Biochemist: Which surface does this minibinder cover? The target is a bacterial protein containing a type I restriction-modification DNA specificity domain.

Target sequence: MGKWKKVRIGEFLTERQGRYKPDDNAIVTYKRLDKIDFSGTIHISEKPSKTDMIIVQPGDLVISGTNVAKGAIAVYQGVEPVTATIHYSSYIFDDSVVDLEYFKYFVKSPAFIETLKKQAKGGIKTEIKSKVFLPLEISLPDLPTQKQIVKRISVNLKRVNELAKEIETQKGYAKQLRRNILQDAIEGKLTAD

Starting binder: MSEEEKIKIRVEELFEELKELKKEIKEIYDLLVEAGHYELGHKIYDEQMKKVDKMEEELKKIL

Predicted complex (target, then binder):
Amino acid sequence: MGKWKKVRIGEFLTERQGRYKPDDNAIVTYKRLDKIDFSGTIHISEKPSKTDMIIVQPGDLVISGTNVAKGAIAVYQGVEPVTATIHYSSYIFDDSVVDLEYFKYFVKSPAFIETLKKQAKGGIKTEIKSKVFLPLEISLPDLPTQKQIVKRISVNLKRVNELAKEIETQKGYAKQLRRNILQDAIEGKLTAD
Amino acid sequence: MSEEEKIKIRVEELFEELKELKKEIKEIYDLLVEAGHYELGHKIYDEQMKKVDKMEEELKKIL
């Protein structure tokens, strides 16, 4: 049991406040977060807002209140602020408690979905807003362990990518070798040796 | 050393490096299980092992 600690989500996430009319000068130049798809990819458009909006800042964790259980949760990593409808909520992340990269892995896992199913008041069929989201408890190792896990995964992924490139290089060498053999056969060089 | 022999030697080295990657992926899995994240551990293990297995298959086809 005691190999990890339970942490309330509200200990490291704070809901970004502010509600803006669609023509508000504070937001008129921002692009719009159109949706977070079920793979957790954020889609941005220049579509105008027709309803009240929130602002999503770079680095915020954003959830779709209606679709978070289906995977509509992501960290916004763009350079400029964007808007979203009030069906989304956006959260400032305190990385002194939870490592951001570790949490990104966690929210994309079945463990997060099970947390929603077990603890969300009203279940996963209702809209999940900050009142339901922030009290949720998750199990995390301590911060140094989180950072160790993220570091090892990152180094491993880099090494996987490096080896994939080297394999492509060797495929290229093998292809060139076959071409050289064919050219030598056409020119008679192989029979001379 | 012929060009074919150079490629064969590098391919053999790459197989060994893929073996070390599989070991590291297992160690990451073990670390996540120790931290109580069984389902996250399984997800990461399956995703990364699938990629390394595909790389191993591509490597077998070179020579």

Structural biologist: Its two helices lie along a helical stretch of the target, from Q148 to L177, where hydrophobic side chains mix with charged ones. Its connecting loop sits by the target's aromatic Y102 and F106. Every structure and outcome we discuss is computed, not measured.

Biochemist: The starting binder is our reference until something beats it. What does the first trial, E24R/M55L/L59A, do?

Structural biologist: Predicted affinity is higher, so this becomes the reference. Binder position 24 gives up its salt bridge to target R152, while L55 keeps target V160, A164 and I167, and the smaller A59 still meets I167. Binder L18 also picks up target L163. No single mutation can take the credit.

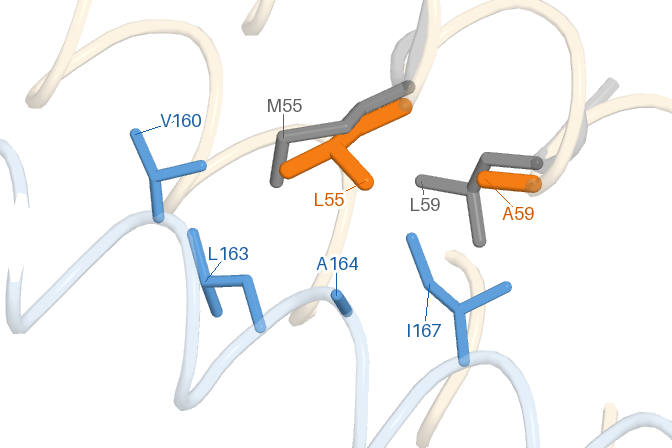
M55L and L59A beside target V160, L163, A164 and I167, with old side chains gray, new ones orange and target residues blue. Only one of the repeated predictions is pictured each time, with dashes for its possible hydrogen bonds; the text goes by what most predictions agree on, which may be fewer bonds.

Biochemist: What about L21W/H37L/L40Y?

Structural biologist: The modelled interaction gets much weaker. Binder W21 keeps leucine's partners, but L37 loses histidine's hydrogen bonds to target Y102 and the S139 backbone, and binder Y40 loses target S109. The binder shifts, possibly because its loop is less well anchored.

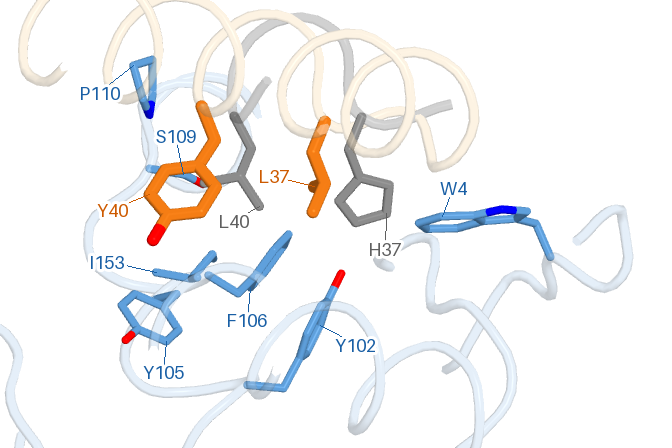
H37L and L40Y with target Y102, Y105, F106 and S109.

Biochemist: And E4D/E17I/L55E?

Structural biologist: That variant is predicted to bind far worse. Isoleucine at binder position 17 cannot keep the salt bridge to target R159. The pose moves, and although binder D4 and E55 pair with target R178 and K171 respectively, those new salt bridges apparently don't compensate.

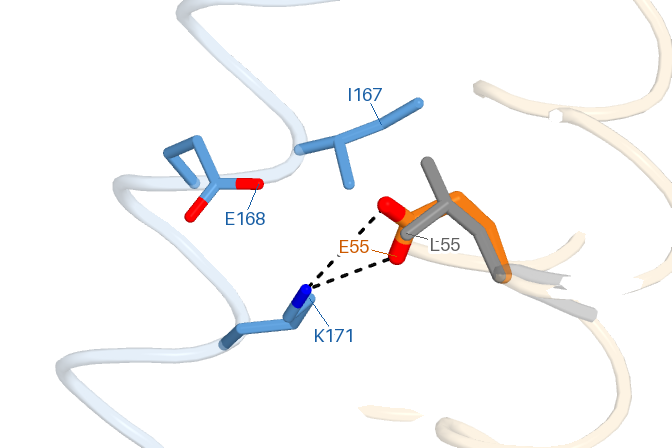
L55E near target I167, E168 and K171, with the old binder overlaid on the new pose.

Biochemist: How does I7D/L14H/A59I fare?

Structural biologist: It lowers predicted affinity. Binder D7 and H14 both hydrogen-bond to target Q170, and binder I59 stays against target I167. However, position 7 leaves target Y173, A174 and L177, suggesting that polar bonds poorly replace that hydrophobic packing.

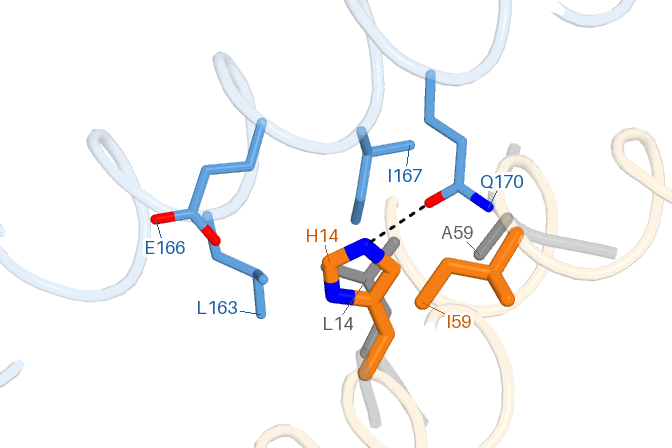
L14H and A59I with target L163, E166, I167 and Q170.

Biochemist: What happens with E17Y alone?

Structural biologist: It is predicted to be very harmful. Binder E17 pairs with target R159 and rests against L163, and tyrosine lacks the charge for that pairing. This is a plausible cause, but the variant cannot be placed reliably, so its contacts are unknown.

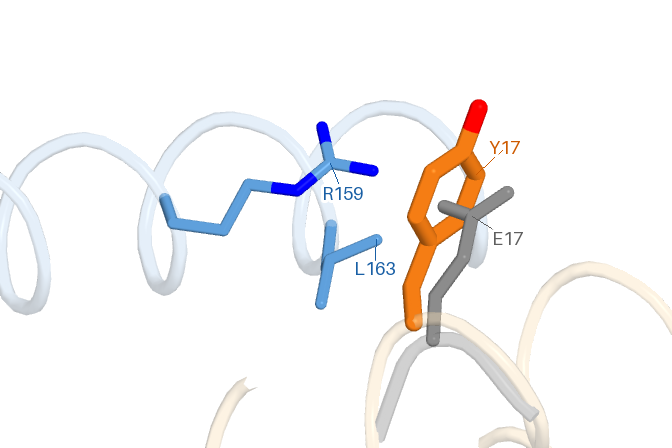
E17Y near target R159 and L163, with the variant overlaid on the earlier design's pose.

Biochemist: And L32F?

Structural biologist: The modelled interaction gets stronger, and F32 joins the reference. The ring keeps target I149 and trades Y102 for W4, which binder A35 and H37 now reach too. A larger aromatic face probably suits that tryptophan.

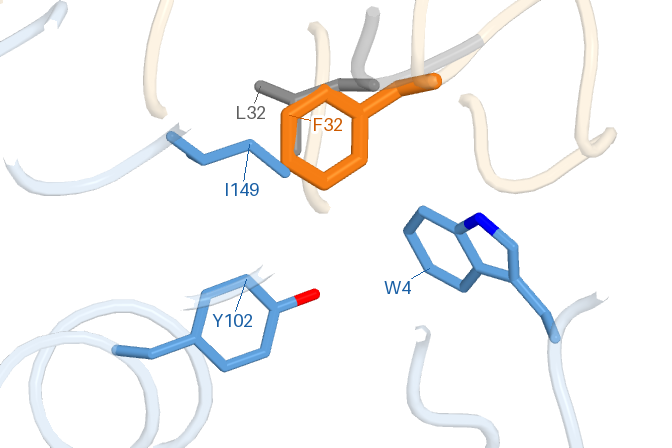
L32F among target W4, Y102 and I149.

Biochemist: What does V52I do?

Structural biologist: Predicted affinity drops. Either side chain only grazes target V160, so the local contacts don't explain it. Elsewhere, binder R24 loses a hydrogen bond to target N156, and binder K51 leaves target V160, hinting at an indirect effect.

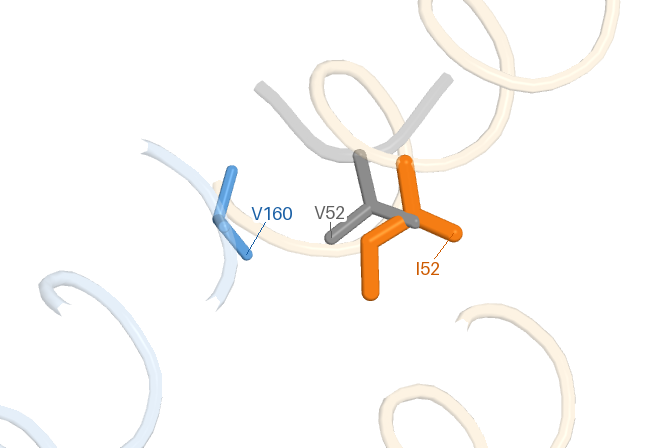
V52I beside target V160.

Biochemist: How about R24L?

Structural biologist: It is predicted to bind worse. Arginine hydrogen-bonds to target N156 despite the nearby positive R159, whereas leucine only brushes R152 and N156. The binder's contacts with target W4 also disappear. Arginine's reach and polar tip seem worth the charge repulsion.

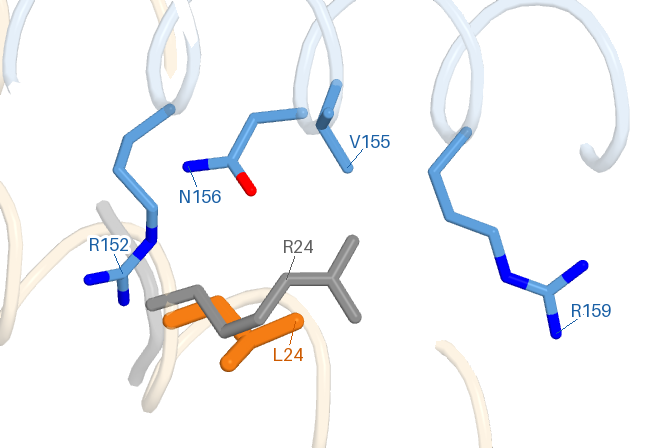
R24L with target R152, V155, N156 and R159.

Biochemist: What comes of R24D/F32L/L40I?

Structural biologist: Predicted affinity is much lower. Binder D24 pairs with target R159, but binder E17 loses that partner. Binder L32 gives up target W4, and binder Q48 loses its hydrogen bond to target N156. These losses may outweigh binder I40's added contact with target S109 and A111.

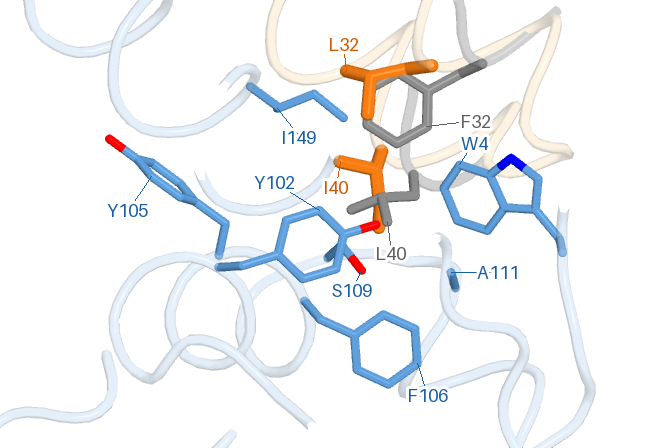
L40I and F32L with target W4, F106, S109, A111 and I149.

Biochemist: And the R10E/L40F/I44V trial?

Structural biologist: Together they are predicted to be harmless, but offer no gain, so the reference stays. Binder F40 spreads across target Y102, Y105 and F106. Meanwhile, binder V44 loses target Y105, and binder E10 faces target E166 with a like charge instead of a salt bridge. Gains and losses may cancel.

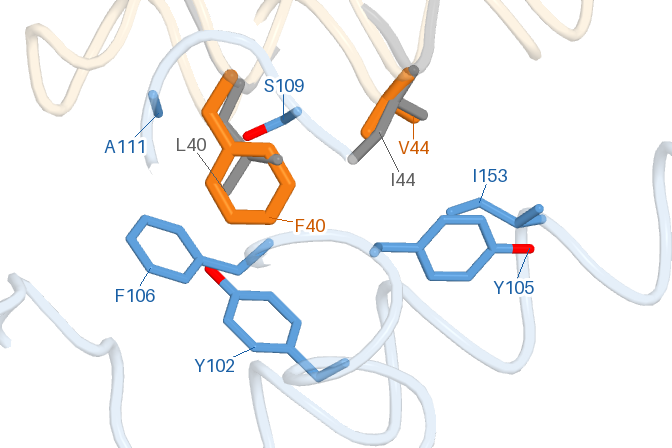
L40F and I44V with target Y102, Y105, F106 and I153.

Biochemist: What about E4F/K43A/I62F?

Structural biologist: The modelled interaction is about as strong as before, and they aren't kept. Binder F4 adds target I181, binder F62 exchanges target I167 for A174, and binder A43 loses target P110. Aromatic rings near the binder's ends bring no net benefit in this combination.

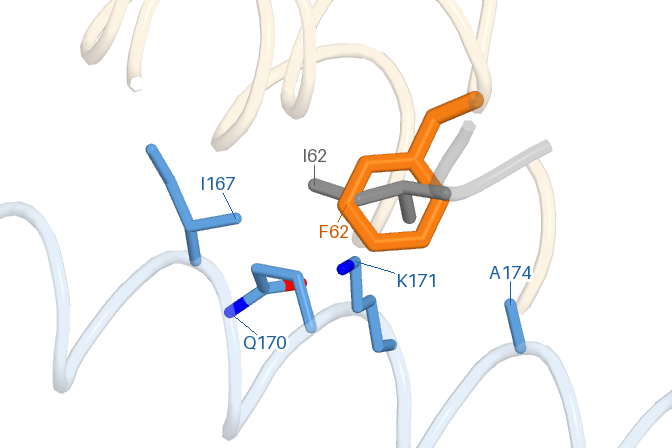
I62F beside target I167, Q170, K171 and A174.

Biochemist: How does L14V compare?

Structural biologist: Predicted affinity is essentially unchanged, so L14 stays. The shorter valine loses target E166 but retains I167, which may be enough hydrophobic contact here.

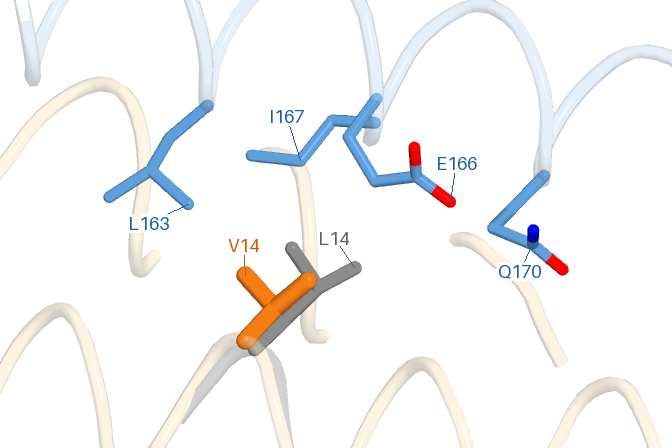
L14V with target L163, E166, I167 and Q170.

Biochemist: And A35G/H37Q/H42D?

Structural biologist: That set is predicted to be helpful and enters the reference. Binder Q37 keeps histidine's contact with target W4, while G35 only skims the target and position 42 has no consistent partner before or after. Those contacts don't explain the gain. The loop region may settle differently, since binder F32 and L40 now meet target Y102, and binder K43 reaches target K108.

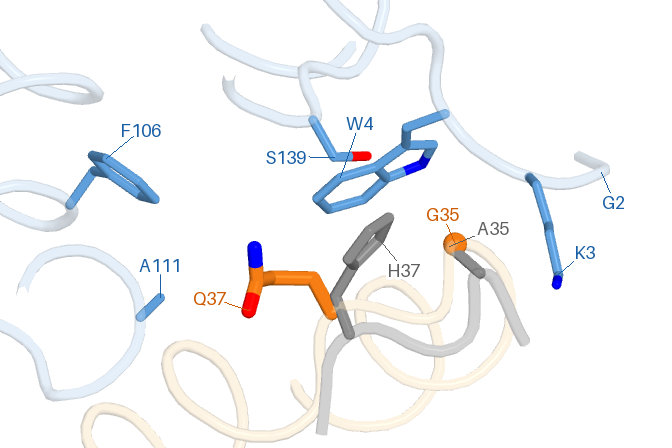
H37Q and A35G with target G2, K3, W4 and F106.

Biochemist: What does L55D do?

Structural biologist: It is predicted to be harmless, though it isn't carried forward. Aspartate loses target V160 but still touches A164 and I167. This position therefore tolerates a negative charge, which cautions against blaming L55E alone for the earlier trial's result.

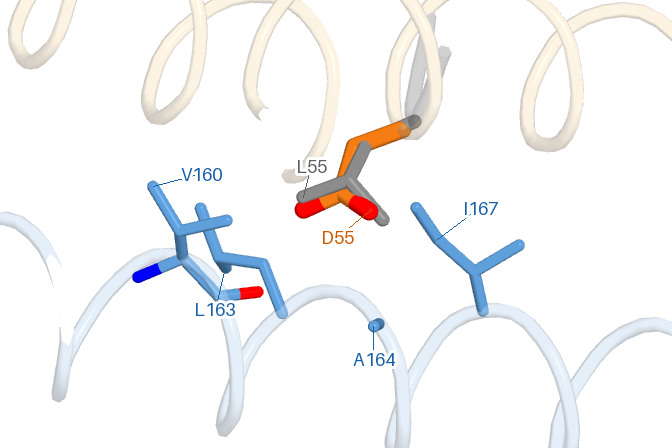
L55D beside target V160, L163, A164 and I167.

Biochemist: What happens with E3R/L14F/I44R?

Structural biologist: Predicted affinity falls sharply, and the binder takes a different pose. Binder R3 pairs with target D184 and E187, while position 14 moves from target E166 and I167 to Q170, A174 and L177. Binder position 44 leaves target Y105 and I153 for L157 and V160. Arginine may fit the original hydrophobic site poorly, but any of these mutations could drive the move.

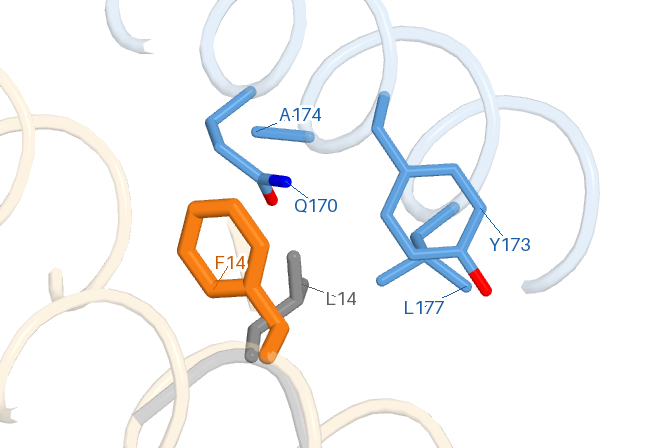
L14F near target Q170, Y173, A174 and L177, with the old binder overlaid on the new pose.

Biochemist: And E3Y/L21V/A59S?

Structural biologist: It is predicted to bind about equally well, leaving the reference in place. Binder Y3 lies against target Y173 and L177. That might offset binder V21 losing target N156 and V160, and binder S59 scarcely reaching target I167.

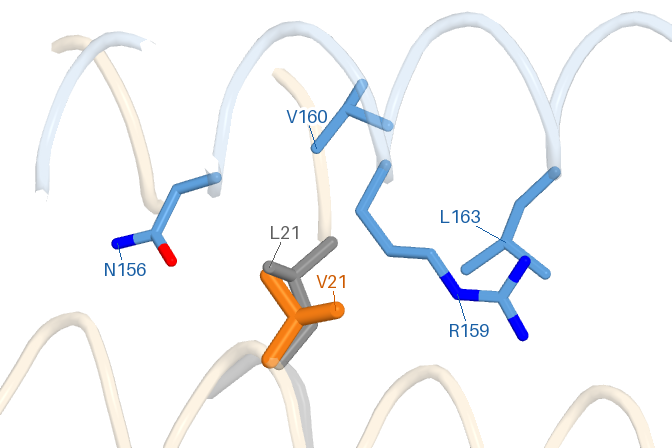
L21V with target N156, R159, V160 and L163.

Biochemist: Which design comes out best overall?

Structural biologist: The one carrying E24R/L32F/A35G/H37Q/H42D/M55L/L59A. It is predicted to bind far better than the start, with a confidently modelled interface.

Final binder: MSEEEKIKIRVEELFEELKELKKRIKEIYDLFVEGGQYELGDKIYDEQMKKVDKLEEEAKKIL

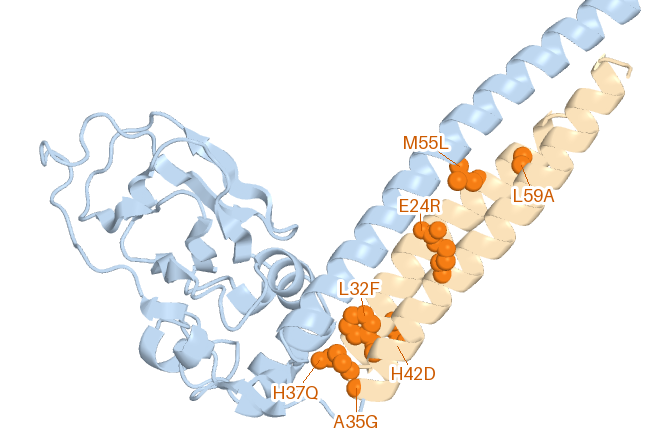
The final complex, with the target pale blue, the binder pale orange and side chains that differ from the start as orange spheres.

Biochemist: So what does this target want from a binder?

Structural biologist: The predictions favor hydrophobic packing flanked by well-placed polar partners. Single mutations give the clearest support to binder glutamate 17 against target R159, arginine 24 reaching target N156, and phenylalanine 32 among target W4, Y102 and I149.

Less directly, they favor hydrophobic binder residues at 7 and 14 along the target's helical stretch, and at 40 and 44 near target Y105. The binder's G35, Q37 and D42 are supported only as a set. Its position 14 tolerates valine, and 55 accepts either leucine or aspartate.

They argue against tyrosine at binder position 17, leucine at 24 and isoleucine at 52, and against gaining new salt bridges at the expense of the existing pose or the pairing of binder E17 with target R159.